# Interface variants of a minibinder against arsenate reductase

An arginine projected from a helix of bacterial arsenate reductase, the target, and lay against two helices of an 84-residue minibinder. Around it, the site offered a tyrosine, several polar loop residues and further basic side chains. All structures and binding effects described here were predicted by computation, and none was measured in a laboratory.

Target sequence: MGLKVYEYSKCSTCVKALKFLDTKKVKYEKLPIVEQPPTLKELKTMLSYLEEQGGSFKNLFNTSGQLYREFGISDKLKAGMTETEALKLLAANGKLIKRPFILSDKTGTVGFKEDVWKKLFTK

Starting binder sequence: SPTERRTRRLLRELDRAARRLVERGTEAAAQEVKRVAEAILEIADEQEDYKPLAAAGGKEALRRYGRDPRARKMLEDFIRMAEN

In silico complex, binder last:
């Protein structure tokens, strides 16, 4: 039931996010997003959380990343890429997934925004 | 900070490369725009705090050079990738 954090060690945003969790004394499992990406099932669970927050499968993409450019994701989205197609690409390509990717059985989010995370982890 | 200075320098290079693309129209000029844009996106990918700066610089270049169809497309793509 614990919290999983898929991250990339050279991403300063991921470093900030991990420091935030450590400061709040939140226990988590740290996973390397490139070598061990979220599974298709985990991506579907995250998508459900994002949709509850007003987002879409487009929010799962790391838009500044090299694979986003190489795979032409922006053009594919304009051409009608389906949710199913997107999830398969993301599951196969950890560098394509927006990070940090934070998932538990109760909540999930991608990217680090301190005000959002304060609401998620403060009681 | 050194990273902010590097980002601003690269944004100035992006502006100059876009101008050269408009003036010359060569594939070499387009490749320079691409190379500089990718360097900026690499910074933003690792340090998302620089995404607003990158996007703002791209929008400024788009305002100056966006009448040229090729420069417009390249700069619009850059901005989209930097913003989110």
């Amino acid at each position: 039931m614990g919290l999983k954090v898929y991250e990339y060690s050279k991403c300063s945003t991921c470093v900030k996010a991990l420091k935030f969790l450590d400061t709040k004394k939140v226990k988590y499992e740290k996973l390397p997003i490139v070598e061990q990406p979220p599974t298709l099932k985990e991506l579907k669970t995250m998508l459900s959380y994002l949709e509850e927050q007003g987002g879409s499968f487009k929010n799962l993409f790391n838009t500044s990343g090299q694979l986003y450019r190489e795979f032409g994701i922006s053009d594919k989205l304009k051409a009608g890429m389906t949710e199913t197609e997107a999830l398969k690409l993301l599951a196969a390509n950890g560098k394509l997934i927006k990070r940090p990717f934070i998932l538990s059985d109760k909540t999930g989010t991608v990217g680090f925004k301190e005000d959002v995370w304060k609401k998620l982890f403060t009681k | 900070s050194p990273t902010e200075r590097r980002t601003r320098r690269l944004l100035r290079e992006l502006d100059r490369a876009a101008r050269r693309l408009v003036e010359r129209g060569t594939e070499a000029a387009a490749q320079e725009v691409k190379r500089v844009a990718e360097a900026i996106l690499e910074i933003a990918d690792e340090q998302e705090d620089y995404k607003p700066l990158a996007a703002a610089g791209g929008k400024e270049a788009l305002r100056r050079y966006g009448r040229d169809p090729r420069a417009r497309k390249m700069l619009e793509d850059f901005i989209r990738m930097a913003e989110n």

That arginine, target R69, initially touched binder E38 and L41 on helix 2 and M81 on helix 4. Each candidate was made from the best design so far, called the template, and compared with it.

## Helices 2 and 4 around target R69

E42D, on binder helix 2, was computed to be favorable and was carried forward. The glutamate had made no lasting contact with the target, whereas the aspartate formed a salt bridge with target R69. The charge was unchanged, so the shorter side chain probably held its carboxylate in a better position.

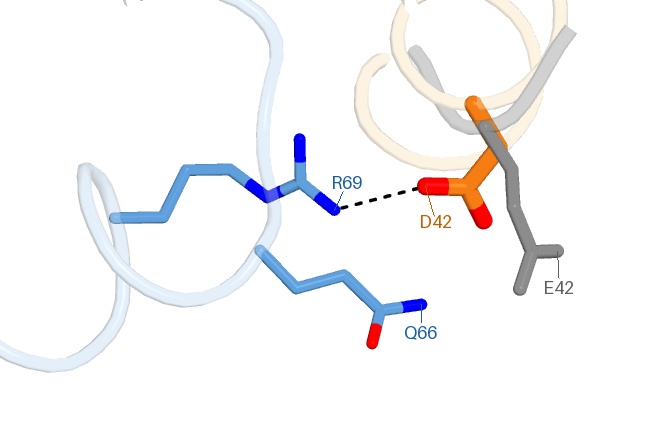
E42D is shown with the old side chain in gray, the new one in orange and target Q66 and R69 in blue. Dashes in these pictures mark polar contacts in a single prediction; only those that persist from model to model count as bonds in the text.

One turn earlier, E38K was computed to be strongly unfavorable, and the template was kept. E38 had rested against target R69, but with lysine the binder could not be placed reliably. Repulsion between lysine and arginine was a plausible cause, although there were no dependable contacts to check it against.

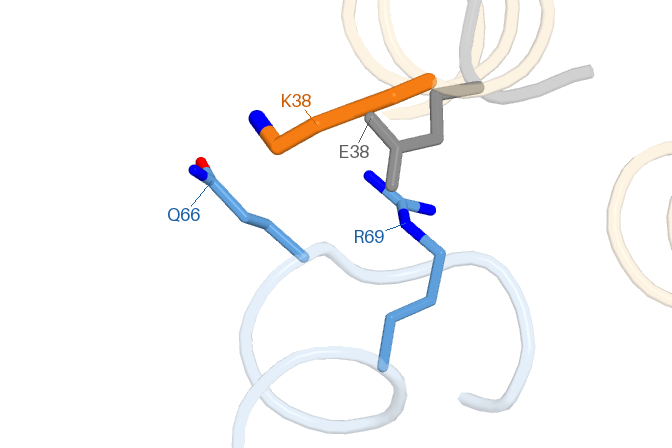
E38K is shown with target Q66 and R69.

At the same position, E38S was computed to be favorable and entered the template. Serine only grazed target R69, where glutamate had packed against it. Elsewhere, binder D42 gained a hydrogen bond to target Q66, and binder E48 lost a backbone hydrogen bond to target T13. A small neutral residue may have let D42 settle more comfortably.

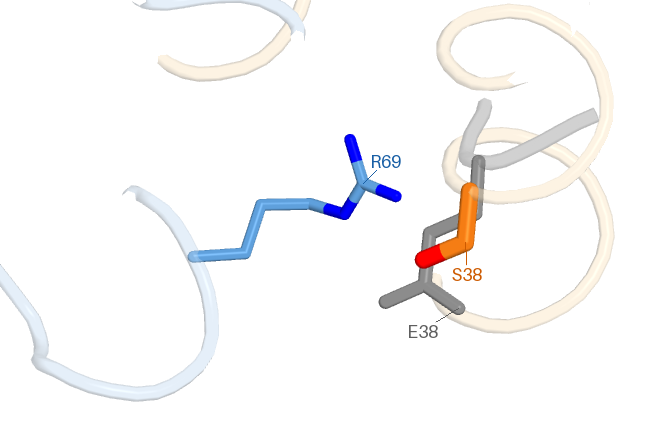
E38S is shown beside target R69.

M81F, on binder helix 4, was computed to be unfavorable by a wide margin and was dropped. Like methionine, phenylalanine lay against target Y68 and R69 and made a backbone hydrogen bond to target T63. The contacts therefore did not explain the loss, though a rigid ring may have fitted less well than a flexible chain.

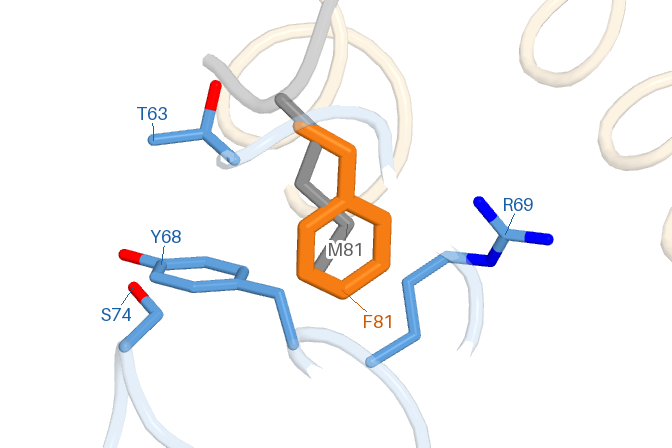
M81F is shown among target T63, Y68, R69 and S74.

The M81L candidate was also computed to be strongly unfavorable. It gave no trustworthy bound arrangement, so methionine stayed. With both a branched and an aromatic replacement faring badly, the surface at target Y68 and R69 appeared to need methionine's slender shape as well as its hydrophobicity.

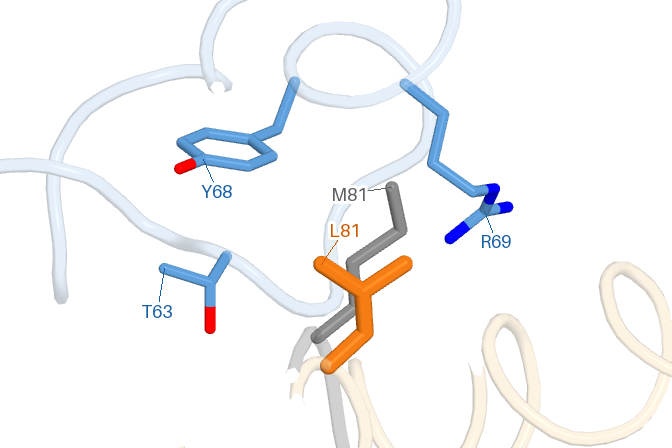
M81L is shown with target T63, Y68 and R69.

## The acidic side chains of helices 2 and 3

The helix 2 mutation D42N was computed to be highly unfavorable and was not kept. Aspartate had made a salt bridge to target R69 and a hydrogen bond to target Q66, while asparagine made only a hydrogen bond to R69. Together with the earlier glutamate, this suggested that the position needed both a negative charge and a short reach.

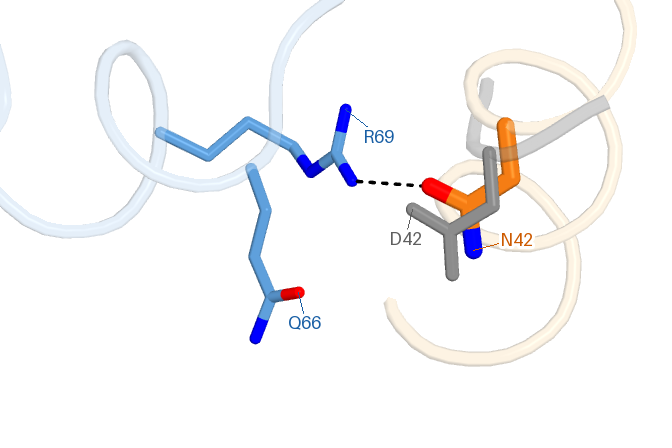
D42N is shown with target Q66 and R69.

On helix 3, the charge reversal D49K was computed to be unfavorable, leaving the template unchanged. The salt bridge to target K16 disappeared, and the lysine found no stable partner. Binder E48 also lost its salt bridge to target K98, so the cost may have been spread over both pairs.

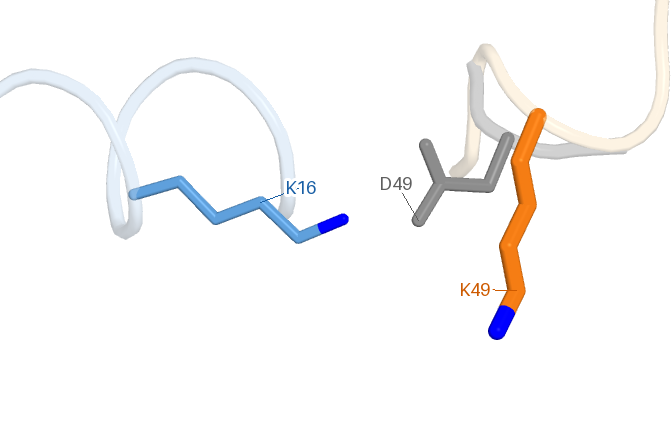
D49K is shown beside target K16.

D45E, which lengthened a helix 2 side chain by one methylene, was computed to be strongly unfavorable. Aspartate had hydrogen-bonded to target N62 and S64 and held target R99 through a salt bridge and a backbone hydrogen bond. Glutamate kept the N62 bond and the salt bridge and lay against target S64 and G65, but lost the other two hydrogen bonds. A new backbone hydrogen bond from binder M81 to target S64 apparently did not compensate. This polar network seemed sized for aspartate, which was retained.

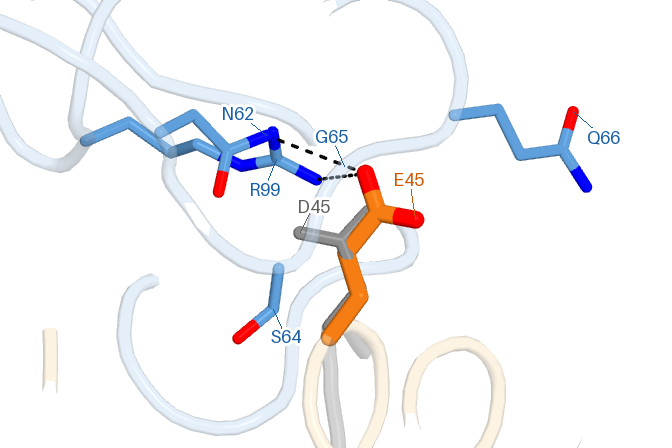
D45E is shown among target N62, S64, G65, Q66 and R99.

## The flanks near target Y68, K78 and S12

A candidate combining L41Y on helix 2 with R80W on helix 4 was computed to be unfavorable, and neither mutation was kept. Tyrosine preserved leucine's contact with target R69 but not that with target S64. Tryptophan removed a positive charge near target K78 and hydrogen-bonded to target Y68. Binder M81 gained packing against target T63, while binder D42 lost its bond to target Q66. The loss could not be assigned to either mutation alone.

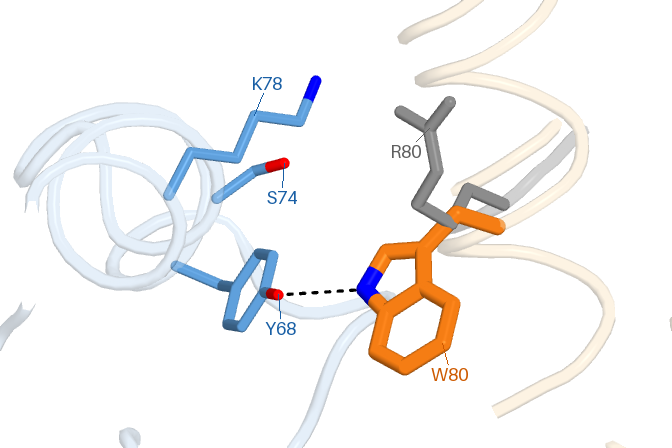
R80W is shown with target Y68, S74 and K78.

Q47H, in the loop between binder helices 2 and 3, was computed to be roughly neutral and was not adopted. Histidine hydrogen-bonded to target S12, which glutamine had only brushed. Meanwhile, binder D45 exchanged its hydrogen bond to target S64 for packing against target G65, perhaps offsetting the gain.

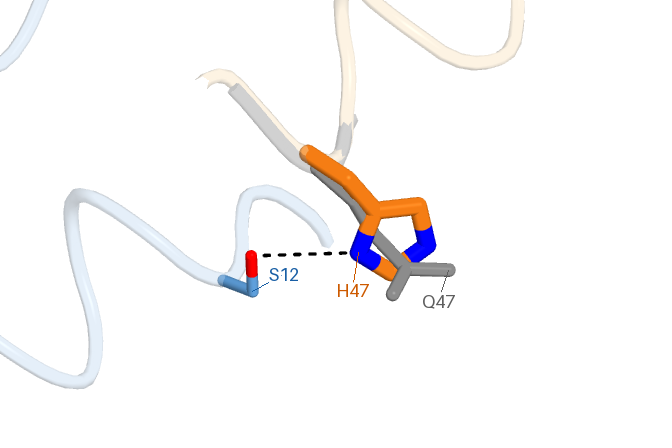
Q47H is shown beside target S12.

Little change was computed for K73H on helix 4, so lysine remained. It had made glancing contact with target D75, and histidine touched target D75 and K78 just as lightly. Neither side chain seemed to contribute much in this template.

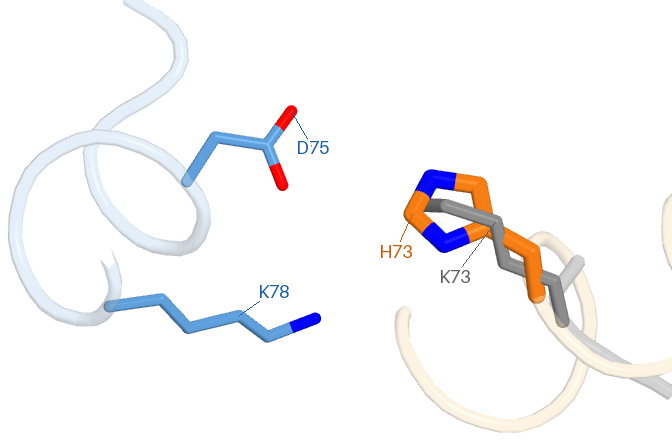
K73H is shown with target D75 and K78.

E48T, at the start of helix 3, was computed to be unfavorable and was set aside. Threonine kept the packing against target T13 and added hydrogen bonds to it, one involving the backbone. However, the salt bridge to target K98 was gone, as was the bond from binder D42 to target Q66. In this template, those losses may have outweighed the new bonds.

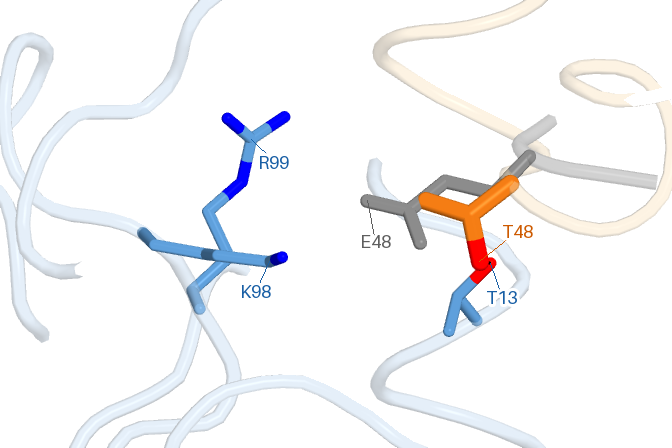
E48T is shown with target T13, K98 and R99.

On helix 4, R80H was computed to be favorable and became part of the template. Arginine had placed a positive charge near target K78, whereas histidine packed against target Y68 and hydrogen-bonded to it. Binder M81 gained packing against target T63 and a bond between its backbone and that of target S64. Binder D45 traded its S64 hydrogen bond for contact with target G65. A compact, mostly uncharged ring probably eased repulsion and seated this helix more closely.

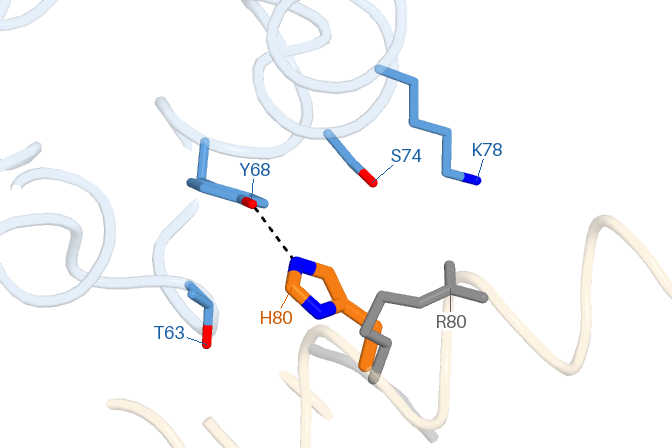
R80H is shown among target T63, Y68, S74 and K78.

## The target-facing surface of helices 2 and 3

Together, the helix 3 mutations D49Y and K51M were computed to be strongly unfavorable, and both were discarded. Tyrosine lost the salt bridge to target K16 and made no persistent contact. Methionine removed a like charge near target K98 but scarcely reached target S64. Elsewhere, binder S38 packed against target R69, binder D45 shifted from target G65 back to its S64 hydrogen bond, and binder M81 lost its backbone bonds to S64. The outcome agreed with D49K in suggesting a role for the K16 salt bridge, although the two mutations were not separated.

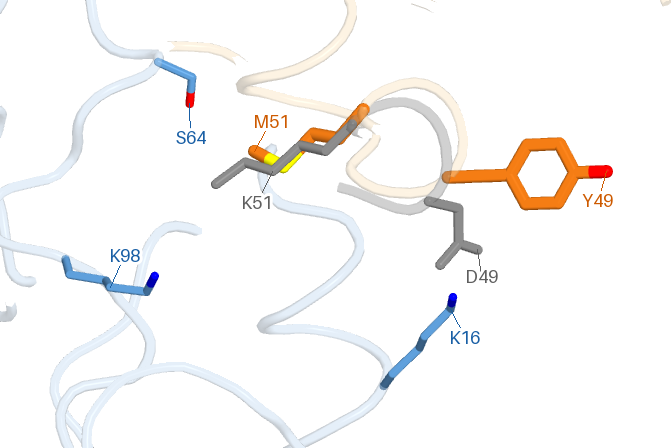
D49Y and K51M are shown with target K16, S64 and K98.

The pairing of E46L on helix 2 with E48G on helix 3 was computed to be favorable, and both were carried forward. Leucine kept the backbone hydrogen bonds to target S12 and added packing against target Y8 and K10. Glycine only skimmed target S12 and T13. In this template, binder E48 had rested on T13 without a salt bridge to target K98, so replacing it may have cost less than before. The added nonpolar contact was a plausible benefit, but neither mutation was tested alone.

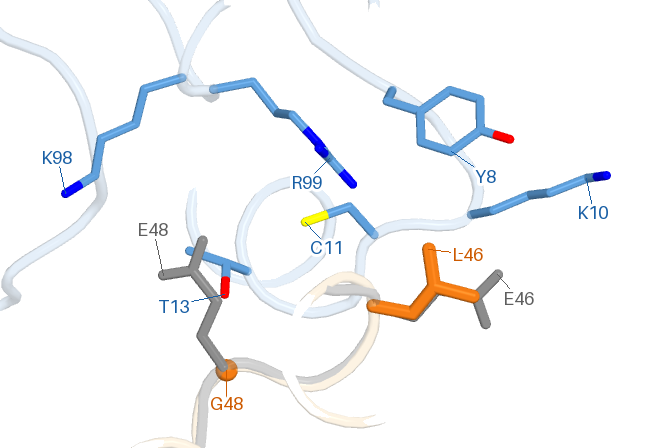
E46L and E48G are shown among target Y8, K10, C11, T13, K98 and R99.

S38N, on helix 2, was computed to be about neutral, and serine was retained. Asparagine packed against target R69 and hydrogen-bonded to it, where serine had hardly made contact. The contacts did not explain why these additions brought no gain.

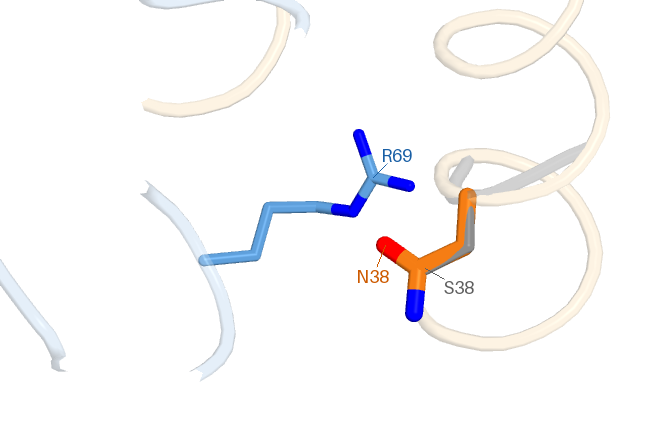
S38N is shown beside target R69.

## The complete interface

The best design carried E38S, E42D, E46L, E48G and R80H. It was computed to be far more favorable than the start, and its interface was predicted with confidence.

Final binder sequence: SPTERRTRRLLRELDRAARRLVERGTEAAAQEVKRVASAILDIADLQGDYKPLAAAGGKEALRRYGRDPRARKMLEDFIHMAEN

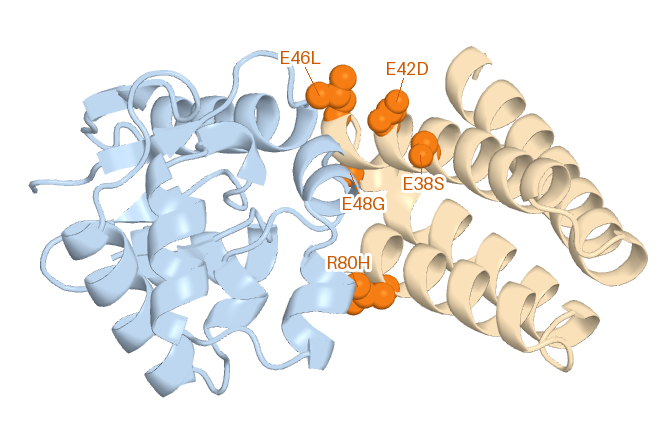
The final complex is shown with the target in pale blue, the binder in pale orange and the side chains that differ from the start as orange spheres.

Against this basic site, the predictions favored short, well-placed acids on the binder: D42 for target Q66 and R69, D45 for target N62 and R99, and D49 for target K16. On helix 4, they favored methionine at 81 against target T63, Y68 and R69, with histidine at 80 beside Y68. Binder position 38 did best with a small neutral polar residue, either serine or asparagine. Leucine at 46, against target Y8 and K10, was favored jointly with glycine at 48.

The predictions argued against lysine at binder positions 38 and 49, longer acids at 42 and 45, loss of the charge at 42, threonine at 48, and leucine or phenylalanine at 81. Extra hydrogen bonds alone did not reliably improve predicted binding, which appeared to depend more on matching each side chain's charge, length and shape to its partners on the target.